User: The target is a HigB family toxin from a type II toxin-antitoxin system in Alphaproteobacteria: MRIIARNTITDFAANHPETRAPLEHWFRITKAAEWNTPQEVLASFSKSKVLNAERVRFEIGGGDYRLIAAFDFRRKIVFIKFIGTHAEYDRIDALTVSKH

The starting binder is a nanobody of 126 residues: EVQLVESGGGVVQPGGSLRLSCAASGFTISDNTMYWYRQAAGIERELIASITTKGGTYYVKSVKGRFTISRDNSENTMYLQMNSLRAEDTGLYYCAKWEFTDKVPDSDDASLKDYWGQGTLVTVSS

Modelled complex:
């Protein structure tokens, strides 16, 4: 998958150094993947949650952090919509949030 | 080619100040998260400060309130203003960045690349 925007990951990791390794793992799997459906995403990230036809929420760093991505499965593009702590995630609307 | 060059290190008395520079080439500094690390003798490099693409800053507790990270996008240069220097601030100071890359051959581990300068020595001596 093509991932947009990568600096969202690096900027978040700058303030949360412990997230660099799990975010690198997420990036590596996602970049190498050619998913066609949200269900295929769950096969690679079993603790993830399909939010709707295009959005998946991921657990990062043992569940302390959340990542929301929107997928264009036809074009093989992933848009990062949110990265935050568990507490920050509880305060946003996961279906509509766009941090980029 | 990506290059990072630190300068501005030297010998200073406790309570003194220094300003370090990190001149960047081969990339635009404002498009990248940038870091300052330091390394004391016999210790691993430690993160001390960072600046995000949006200008957000982070400092470790031991330097917060004494050090200020900044950048000048017209000069493609990052700075570290170090005030109220202490003996424990002695070490090699590195600027750094890391990025995800599609161009590193054949390994998922190679999808992340670190770039480091050569370091500039800061000595705080009474």
């Amino acid at each position: 998958m093509r991932i947009i925007a990568r600096n969202t990951i690096t900027d978040f990791a700058a303030n949360h150094p412990e997230t660099r390794a799990p975010l690198e793992h997420w990036f590596r799997i996602t970049k190498a993947a050619e998913w066609n459906t949200p269900q295929e995403v769950l096969a690679s990230f079993s603790k993830s949650k399909v939010l709707n036809a295009e959005r998946v929420r991921f657990e990062i760093g043992g569940g302390d952090y959340r990542l929301i991505a929107a997928f264009d499965f036809r074009r093989k593009i992933v848009f990062i919509k949110f990265i935050g702590t568990h507490a920050e995630y509880d305060r946003i609307d996961a279906l509509t949030v766009s941090k980029h | 080619e990506v290059q990072l060059v630190e300068s501005g290190g030297g010998v200073v008395q406790p309570g003194g100040s220094l300003r370090l520079s990190c001149a960047a080439s081969g990339f635009t500094i404002s498009d990248n998260t940038m870091y300052w690390y330091r390394q004391a003798a016999g210790i691993e490099r430690e993160l001390i400060a960072s600046i995000t693409t949006k200008g957000g800053t982070y400092y470790v507790k031991s330097v917060k309130g004494r050090f200020t990270i900044s950048r000048d996008n017209s000069e493609n240069t990052m700075y570290l203003q170090m005030n109220s220097l202490r003996a424990e601030d002695t070490g090699l100071y590195y600027c750094a960045k890391w990025e995800f890359t599609d161009k590193v051959p054949d390994s998922d581990d190679a999808s992340l690349k670190d770039y480091w300068g050569q370091g500039t020595l800061v000595t705080v001596s009474s």

Where is the site on the target?

Reply: It is mostly helical, comprising Arg6, Asn7, Ile9, Thr10, Asp11, Ala13, Ala14, Asn15, Pro17, Arg20, Glu24, Phe27, Arg28 and Lys31, along with His100 in a loop. Numbering is sequential along each chain, with no antibody scheme. The structures and the effects of each change are computed predictions, not measurements. Each step alters the best binder so far, called the parent.

User: Is the Asp109Leu version, changed in CDR3, a better binder than the parent?

Reply: No, they are predicted to be on par, so the parent stays. Neither has a reliable placement on the target, which leaves no contacts to compare.

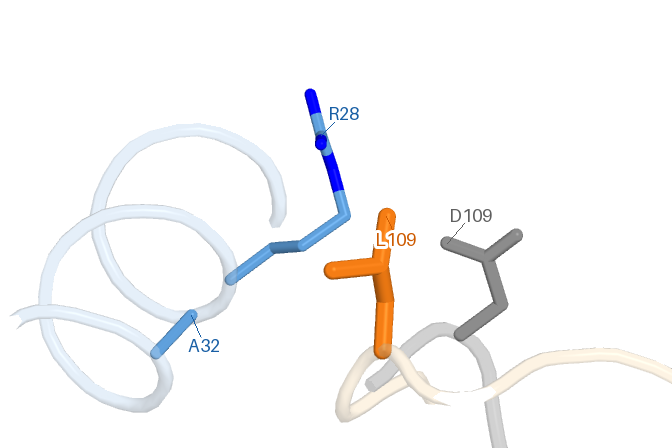
Asp109Leu near target Arg28 and Ala32, with the old binder laid onto the new pose, the old side chain gray, the new one orange and target residues blue. Here and below, any dashes link polar atoms that lie close in one sampled model; the discussion ignores those that don't recur across predictions.

User: Is complex formation favoured or disfavoured by Trp98Tyr, in CDR3?

Reply: Disfavoured, according to the prediction, and Trp98 stays. Tyrosine offers a smaller aromatic surface, but both poses are too uncertain to tie the result to a contact.

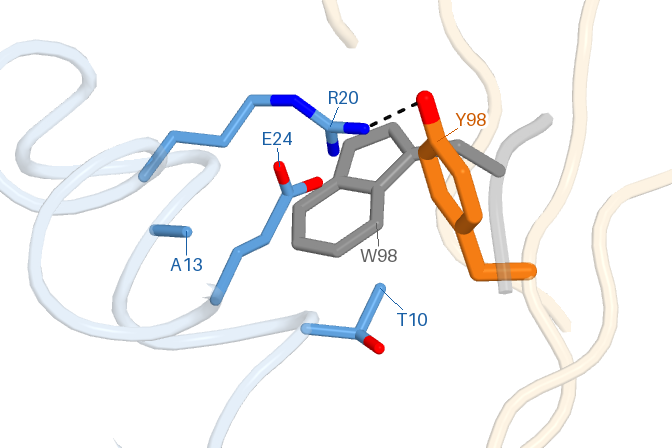
Trp98Tyr beside target Thr10, Ala13, Arg20 and Glu24.

User: Does Thr33Val, in CDR1, push affinity up or down?

Reply: Predicted affinity goes down, and the change is dropped. Valine keeps threonine's branched shape while replacing its hydroxyl with a methyl. With neither binder convincingly docked, the cause is unclear.

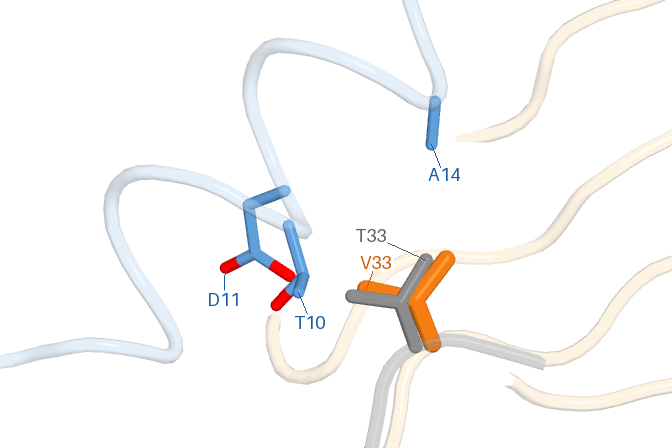
Thr33Val with target Thr10, Asp11 and Ala14.

User: What does Ser111Lys, in CDR3, do to binding?

Reply: It weakens modelled binding, so the parent is unchanged. A long, positively charged side chain replaces a small polar one, but there is no dependable pose to explain the loss.

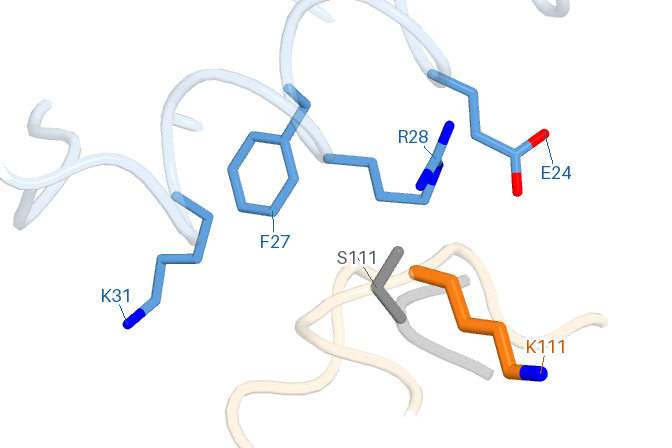
Ser111Lys near target Glu24, Phe27, Arg28 and Lys31.

User: Would the Lys54Ser variant bind less well than the parent?

Reply: Yes, it is expected to bind less well, and Lys54 stays. The change shortens a CDR2 side chain and removes its charge. Placement is uncertain before and after, so contacts offer no explanation.

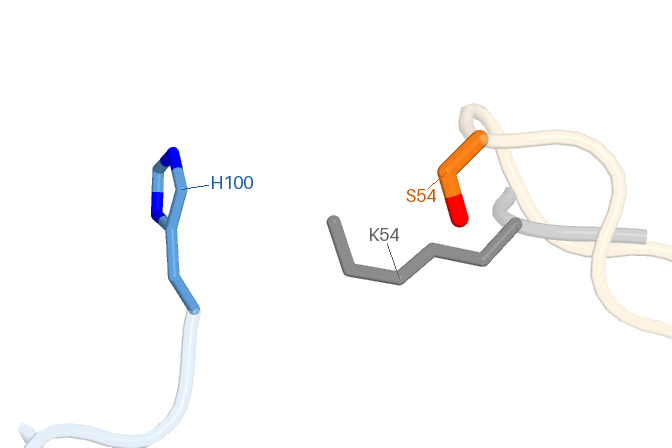
Lys54Ser beside target His100.

User: Does Leu112Ser, in CDR3, make a better binder than the parent?

Reply: Yes, a far better one in the prediction, and it becomes the parent. The leucine version has no settled placement, whereas Ser112 hydrogen bonds to target Arg20 and Glu24. A small polar side chain plausibly fits beside these charged residues where a bulky hydrophobic one cannot. This step alone does not separate size from hydrogen bonding.

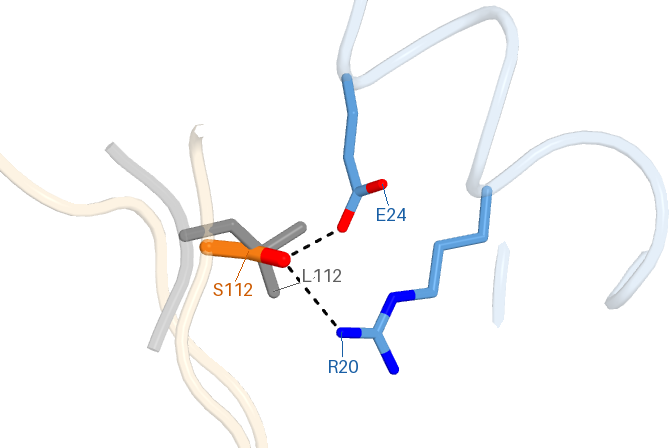
Leu112Ser with target Arg20 and Glu24.

User: Does Ser112Tyr favour or disfavour the complex?

Reply: It strongly disfavours the modelled complex, so Ser112 stays. Tyrosine rests against target Glu24 but loses serine's hydrogen bonds to Arg20 and Glu24. Binder Tyr35 gains a hydrogen bond to the backbone of target Thr10, which does not make up the difference. The ring at 112 probably takes too much room.

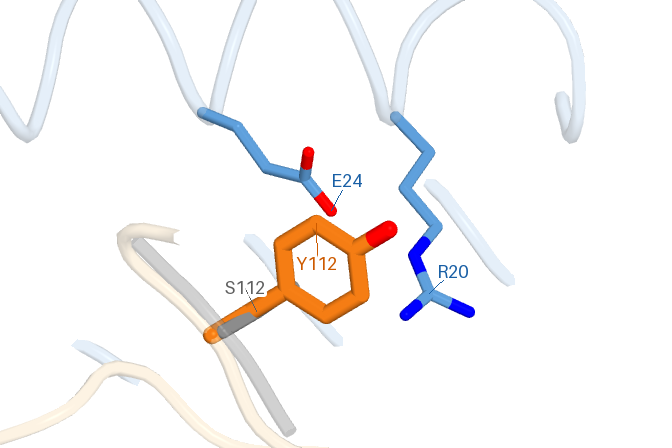
Ser112Tyr beside target Arg20 and Glu24.

User: Which way does Ser111Gly move affinity?

Reply: Down, by the prediction, and it is not kept. Serine only grazes target Glu24 and Arg28, and glycine only grazes Glu24 and Phe27. Elsewhere, binder Phe100 gains packing against target Leu23, and binder Ala110 against target Phe27 and Lys31. These gains do not explain the decline; glycine may make CDR3 too flexible.

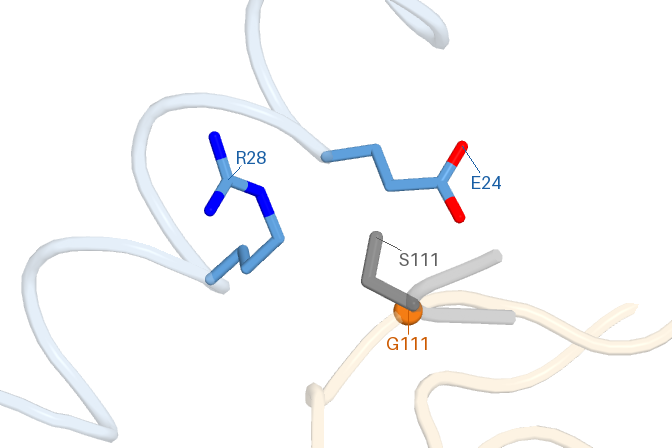
Ser111Gly near target Glu24 and Arg28.

User: How does Tyr35Phe, in CDR1, affect binding?

Reply: It weakens predicted binding, so Tyr35 stays. Either ring lies against target Ala14. Binder Tyr58, Trp98 and Phe100 gain packing with target Pro17, Ala13 and Leu23 respectively, but binder Thr33 loses its hydrogen bonds to target Thr10 and the Asp11 backbone. The tyrosine hydroxyl may help position CDR1 against the helix.

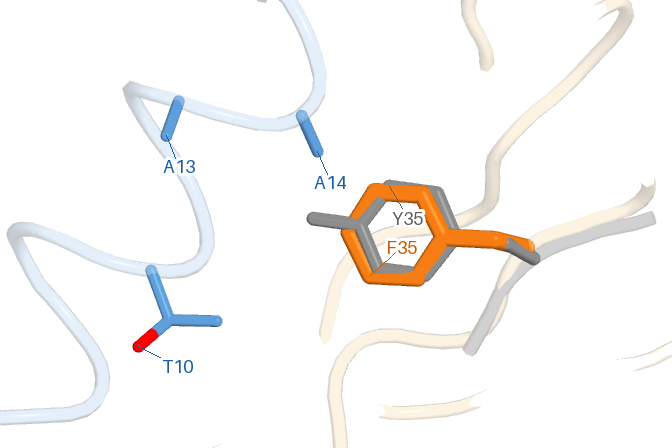
Tyr35Phe with target Thr10, Ala13 and Ala14.

User: Would Trp98Lys bind less well than the parent?

Reply: Yes, far less well in the prediction, and it is set aside. The parent's tryptophan packs against target Thr10 and Arg20, while the lysine variant cannot be placed with confidence. Losing a broad ring and bringing a positive charge near arginine could both contribute.

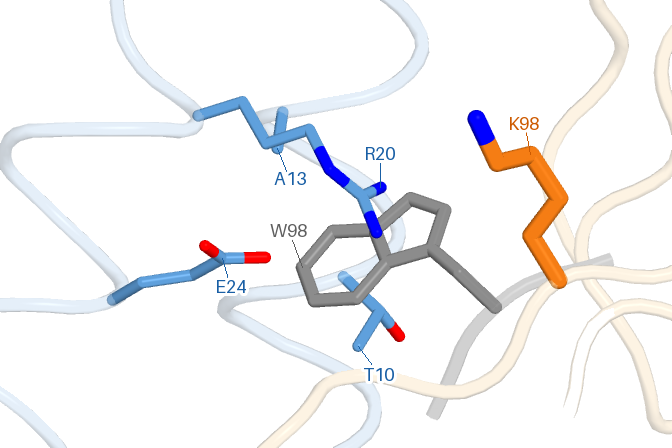
Trp98Lys among target Thr10, Ala13, Arg20 and Glu24.

User: Is the Ser111Ile version a better binder than the parent?

Reply: Yes, it is predicted to be better, and it becomes the parent, retaining Ser112. Where serine merely brushes target Glu24 and Arg28, isoleucine packs against Glu24, Phe27 and Arg28. Its hydrophobic branches likely suit the aromatic ring and the hydrocarbon stems of the charged residues.

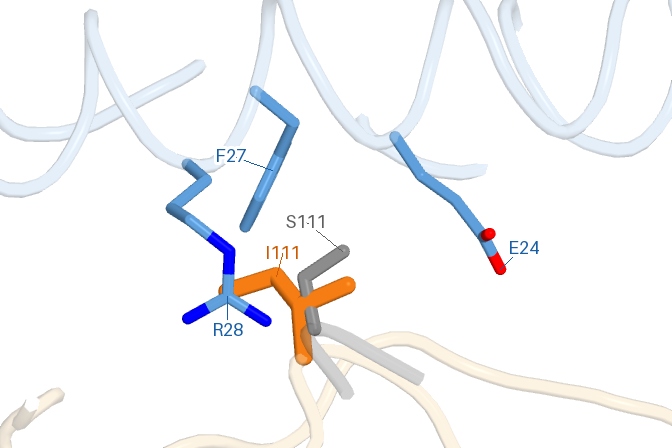
Ser111Ile beside target Glu24, Phe27 and Arg28.

User: Is complex formation favoured or disfavoured by Thr33Ile?

Reply: Heavily disfavoured, as computed, so the parent stands. Threonine packs against target Thr10 and hydrogen bonds to Thr10 and Asp11, including the Asp11 backbone. With isoleucine, the pose becomes unreliable. A larger branched side chain without a hydroxyl may crowd the helix while offering nothing to its polar groups.

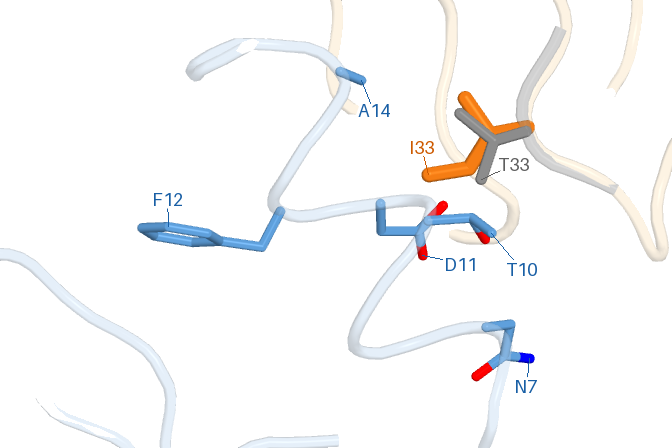
Thr33Ile laid onto the parent's pose, with target Asn7, Thr10, Asp11, Phe12 and Ala14.

User: Does Tyr35Leu push affinity up or down?

Reply: Predicted affinity goes sharply down, and Tyr35 stays. In this parent, tyrosine packs against target Ala14 and hydrogen bonds to the Thr10 backbone; leucine just skims Arg20. Binder Ser112 also loses its hydrogen bond to target Arg20. Binder Trp98 gains packing with target Ala13 and Glu24, and the binder's Phe100 backbone bonds to target Arg6, without offsetting the loss. Leucine seems to lack the reach and polarity needed here.

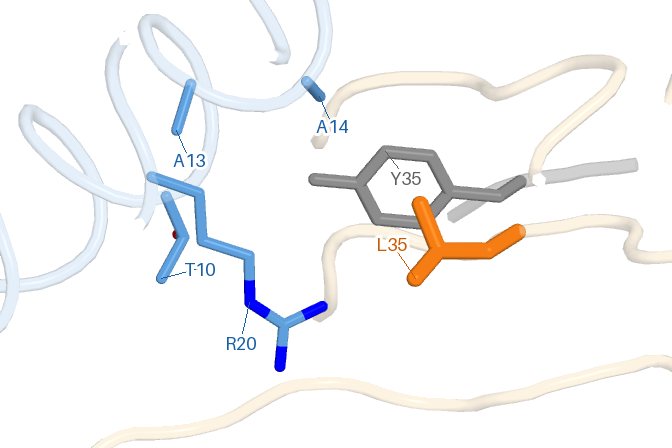
Tyr35Leu with target Thr10, Ala13, Ala14 and Arg20.

User: What does Ser112Asn do to binding?

Reply: It greatly weakens modelled binding and is dropped. Serine's hydrogen bonds to target Arg20 and Glu24 give way to an uncertain pose. Asparagine can also form hydrogen bonds, so polarity appears insufficient. Together with leucine and tyrosine, it suggests a tight size limit.

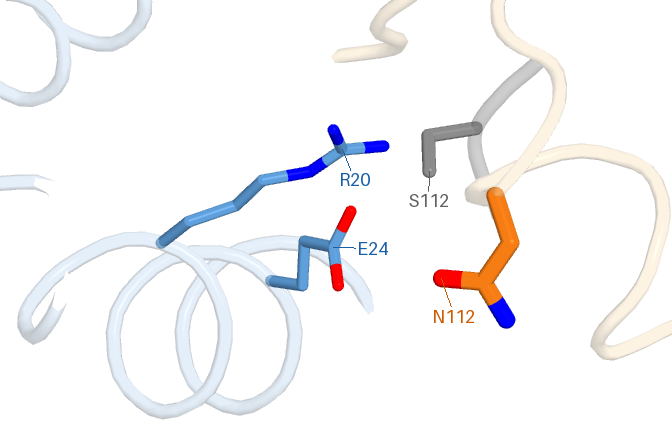
Ser112Asn laid onto the parent's pose, beside target Arg20 and Glu24.

User: Would the Thr33Ala variant bind less well than the parent?

Reply: No, it is expected to bind better, and it becomes the parent, retaining Ile111 and Ser112. Alanine gives up threonine's hydrogen bonds to target Thr10 and Asp11, making only light contact with those residues and Ala14. Meanwhile, binder Ser50 and Tyr58 gain packing against target Ala14 and Pro17 respectively, and the binder's Phe100 backbone hydrogen bonds to target Arg6.

A smaller residue may let the surrounding interface settle. That would fit valine and isoleucine too, which bring branched bulk without threonine's compensating hydroxyl.

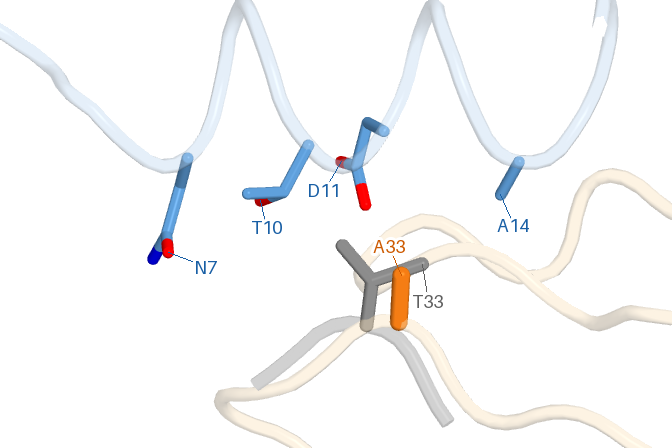
Thr33Ala near target Asn7, Thr10, Asp11 and Ala14.

User: On this parent, does Trp98Tyr make a better binder?

Reply: No, it is predicted to be poorer, as on the starting sequence, so Trp98 stays. Tryptophan lies against target Thr10, Arg20 and Glu24, whereas tyrosine keeps only Thr10 and Arg20. The smaller ring apparently cannot span the whole patch.

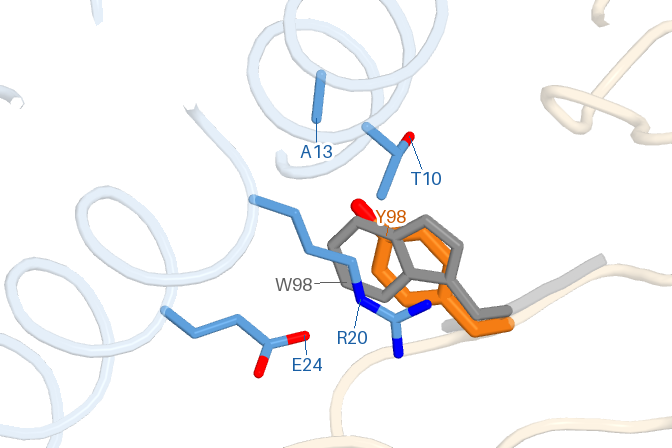
Trp98Tyr with target Thr10, Ala13, Arg20 and Glu24.

User: Does Asp31Tyr, in CDR1, favour or disfavour the complex?

Reply: Neither; predicted formation is about the same, and the parent stays. The backbone of Asp31 hydrogen bonds to target Asn7, while tyrosine makes only glancing contact there. Neither that bond nor the negative charge seems decisive.

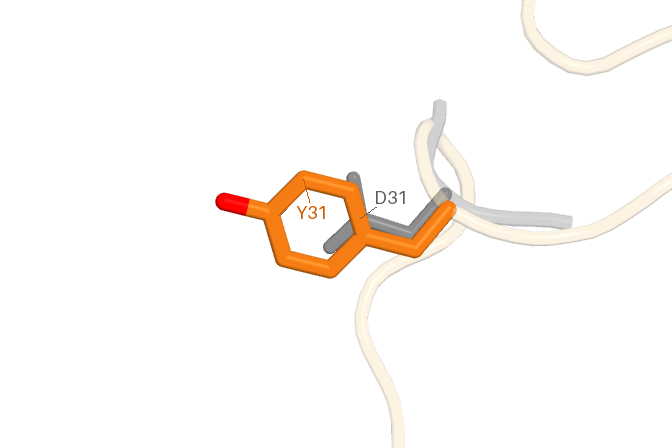
Asp31Tyr, with no target residue close enough to be drawn.

User: Does affinity rise or fall with Trp98Leu?

Reply: It falls steeply in the prediction, and the change is dropped. Leucine keeps tryptophan's packing against target Arg20 but loses Thr10 and Glu24. Binder Phe100 trades its packing and backbone hydrogen bond with target Arg6 for packing against Arg20 and Leu23, and binder Ile111 stops packing against target Glu24. The broad indole ring may therefore support neighbouring CDR3 contacts as well as its own.

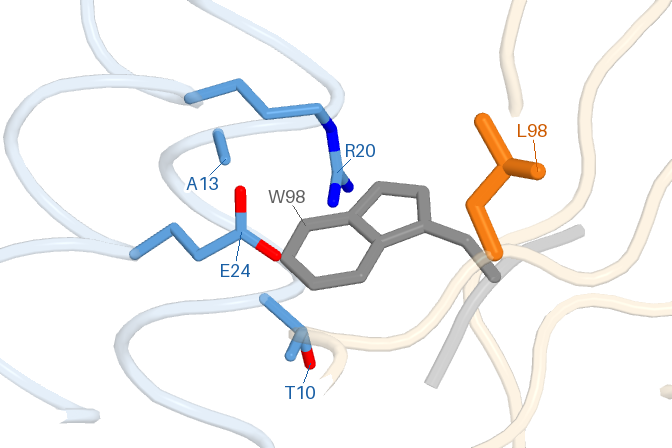
Trp98Leu among target Thr10, Ala13, Arg20 and Glu24.

User: What does Ser112Ala do to binding?

Reply: Nothing notable; predicted binding holds steady, and the parent keeps serine. Alanine loses the hydrogen bonds to target Arg20 and Glu24 and scarcely meets either residue, while the backbone of binder Ser107 gains a hydrogen bond to target Arg28. This suggests that smallness matters more at 112 than the hydroxyl does.

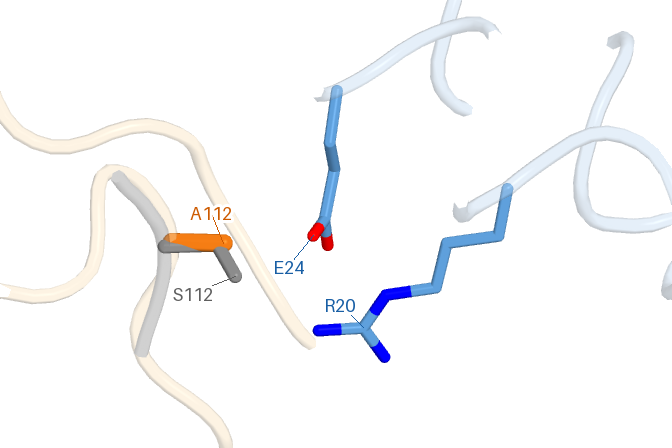
Ser112Ala beside target Arg20 and Glu24.

User: Which design ranks best overall?

Reply: Thr33Ala/Ser111Ile/Leu112Ser, which has a confidently modelled interface and is predicted to bind far better than the start.

Its sequence is: EVQLVESGGGVVQPGGSLRLSCAASGFTISDNAMYWYRQAAGIERELIASITTKGGTYYVKSVKGRFTISRDNSENTMYLQMNSLRAEDTGLYYCAKWEFTDKVPDSDDAISKDYWGQGTLVTVSS

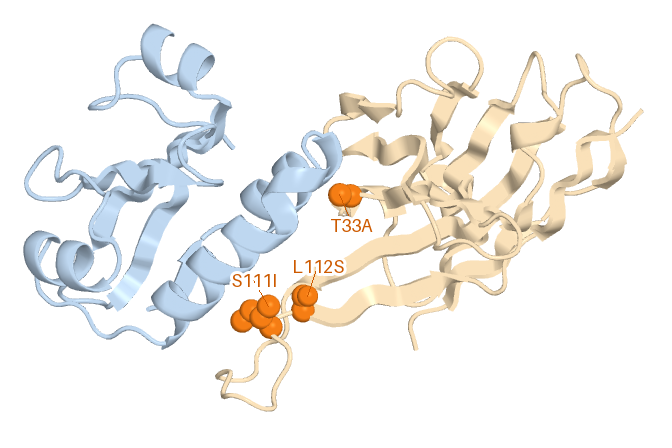
The whole final complex, with the target pale blue, the binder pale orange and the side chains that differ from the start as orange spheres.

User: What does this target want from a binder?

Reply: The predictions favour large hydrophobic side chains in CDR3 lying across the target's helices. Binder Trp98 covers target Thr10, Arg20 and Glu24, and binder Ile111 covers target Glu24, Phe27 and Arg28. In CDR1, they favour tyrosine at 35, against target Ala14. Beside these, small residues do best: alanine at 33, and serine or alanine at 112.

Other binder positions make contacts but are never varied, so their importance is less certain. Phe100 packs against target Arg6, Ile9, Thr10, Glu24 and Phe27. Binder Asp102 and Asp114 form salt bridges with target Arg6 and Arg20 respectively. In CDR2, Thr52 and Thr53 meet target Asp11, and binder Tyr58 meets target Asn15 and Pro17.

The predictions argue against anything larger than serine at 112, valine or isoleucine at 33, glycine or lysine at 111, and replacing Trp98 or Tyr35. They also prefer lysine to serine at 54, where the final design hydrogen bonds to the backbone of target His100. At the apparently tight positions, 33 and 112, they favour a side chain that fits over one that merely offers hydrogen bonds.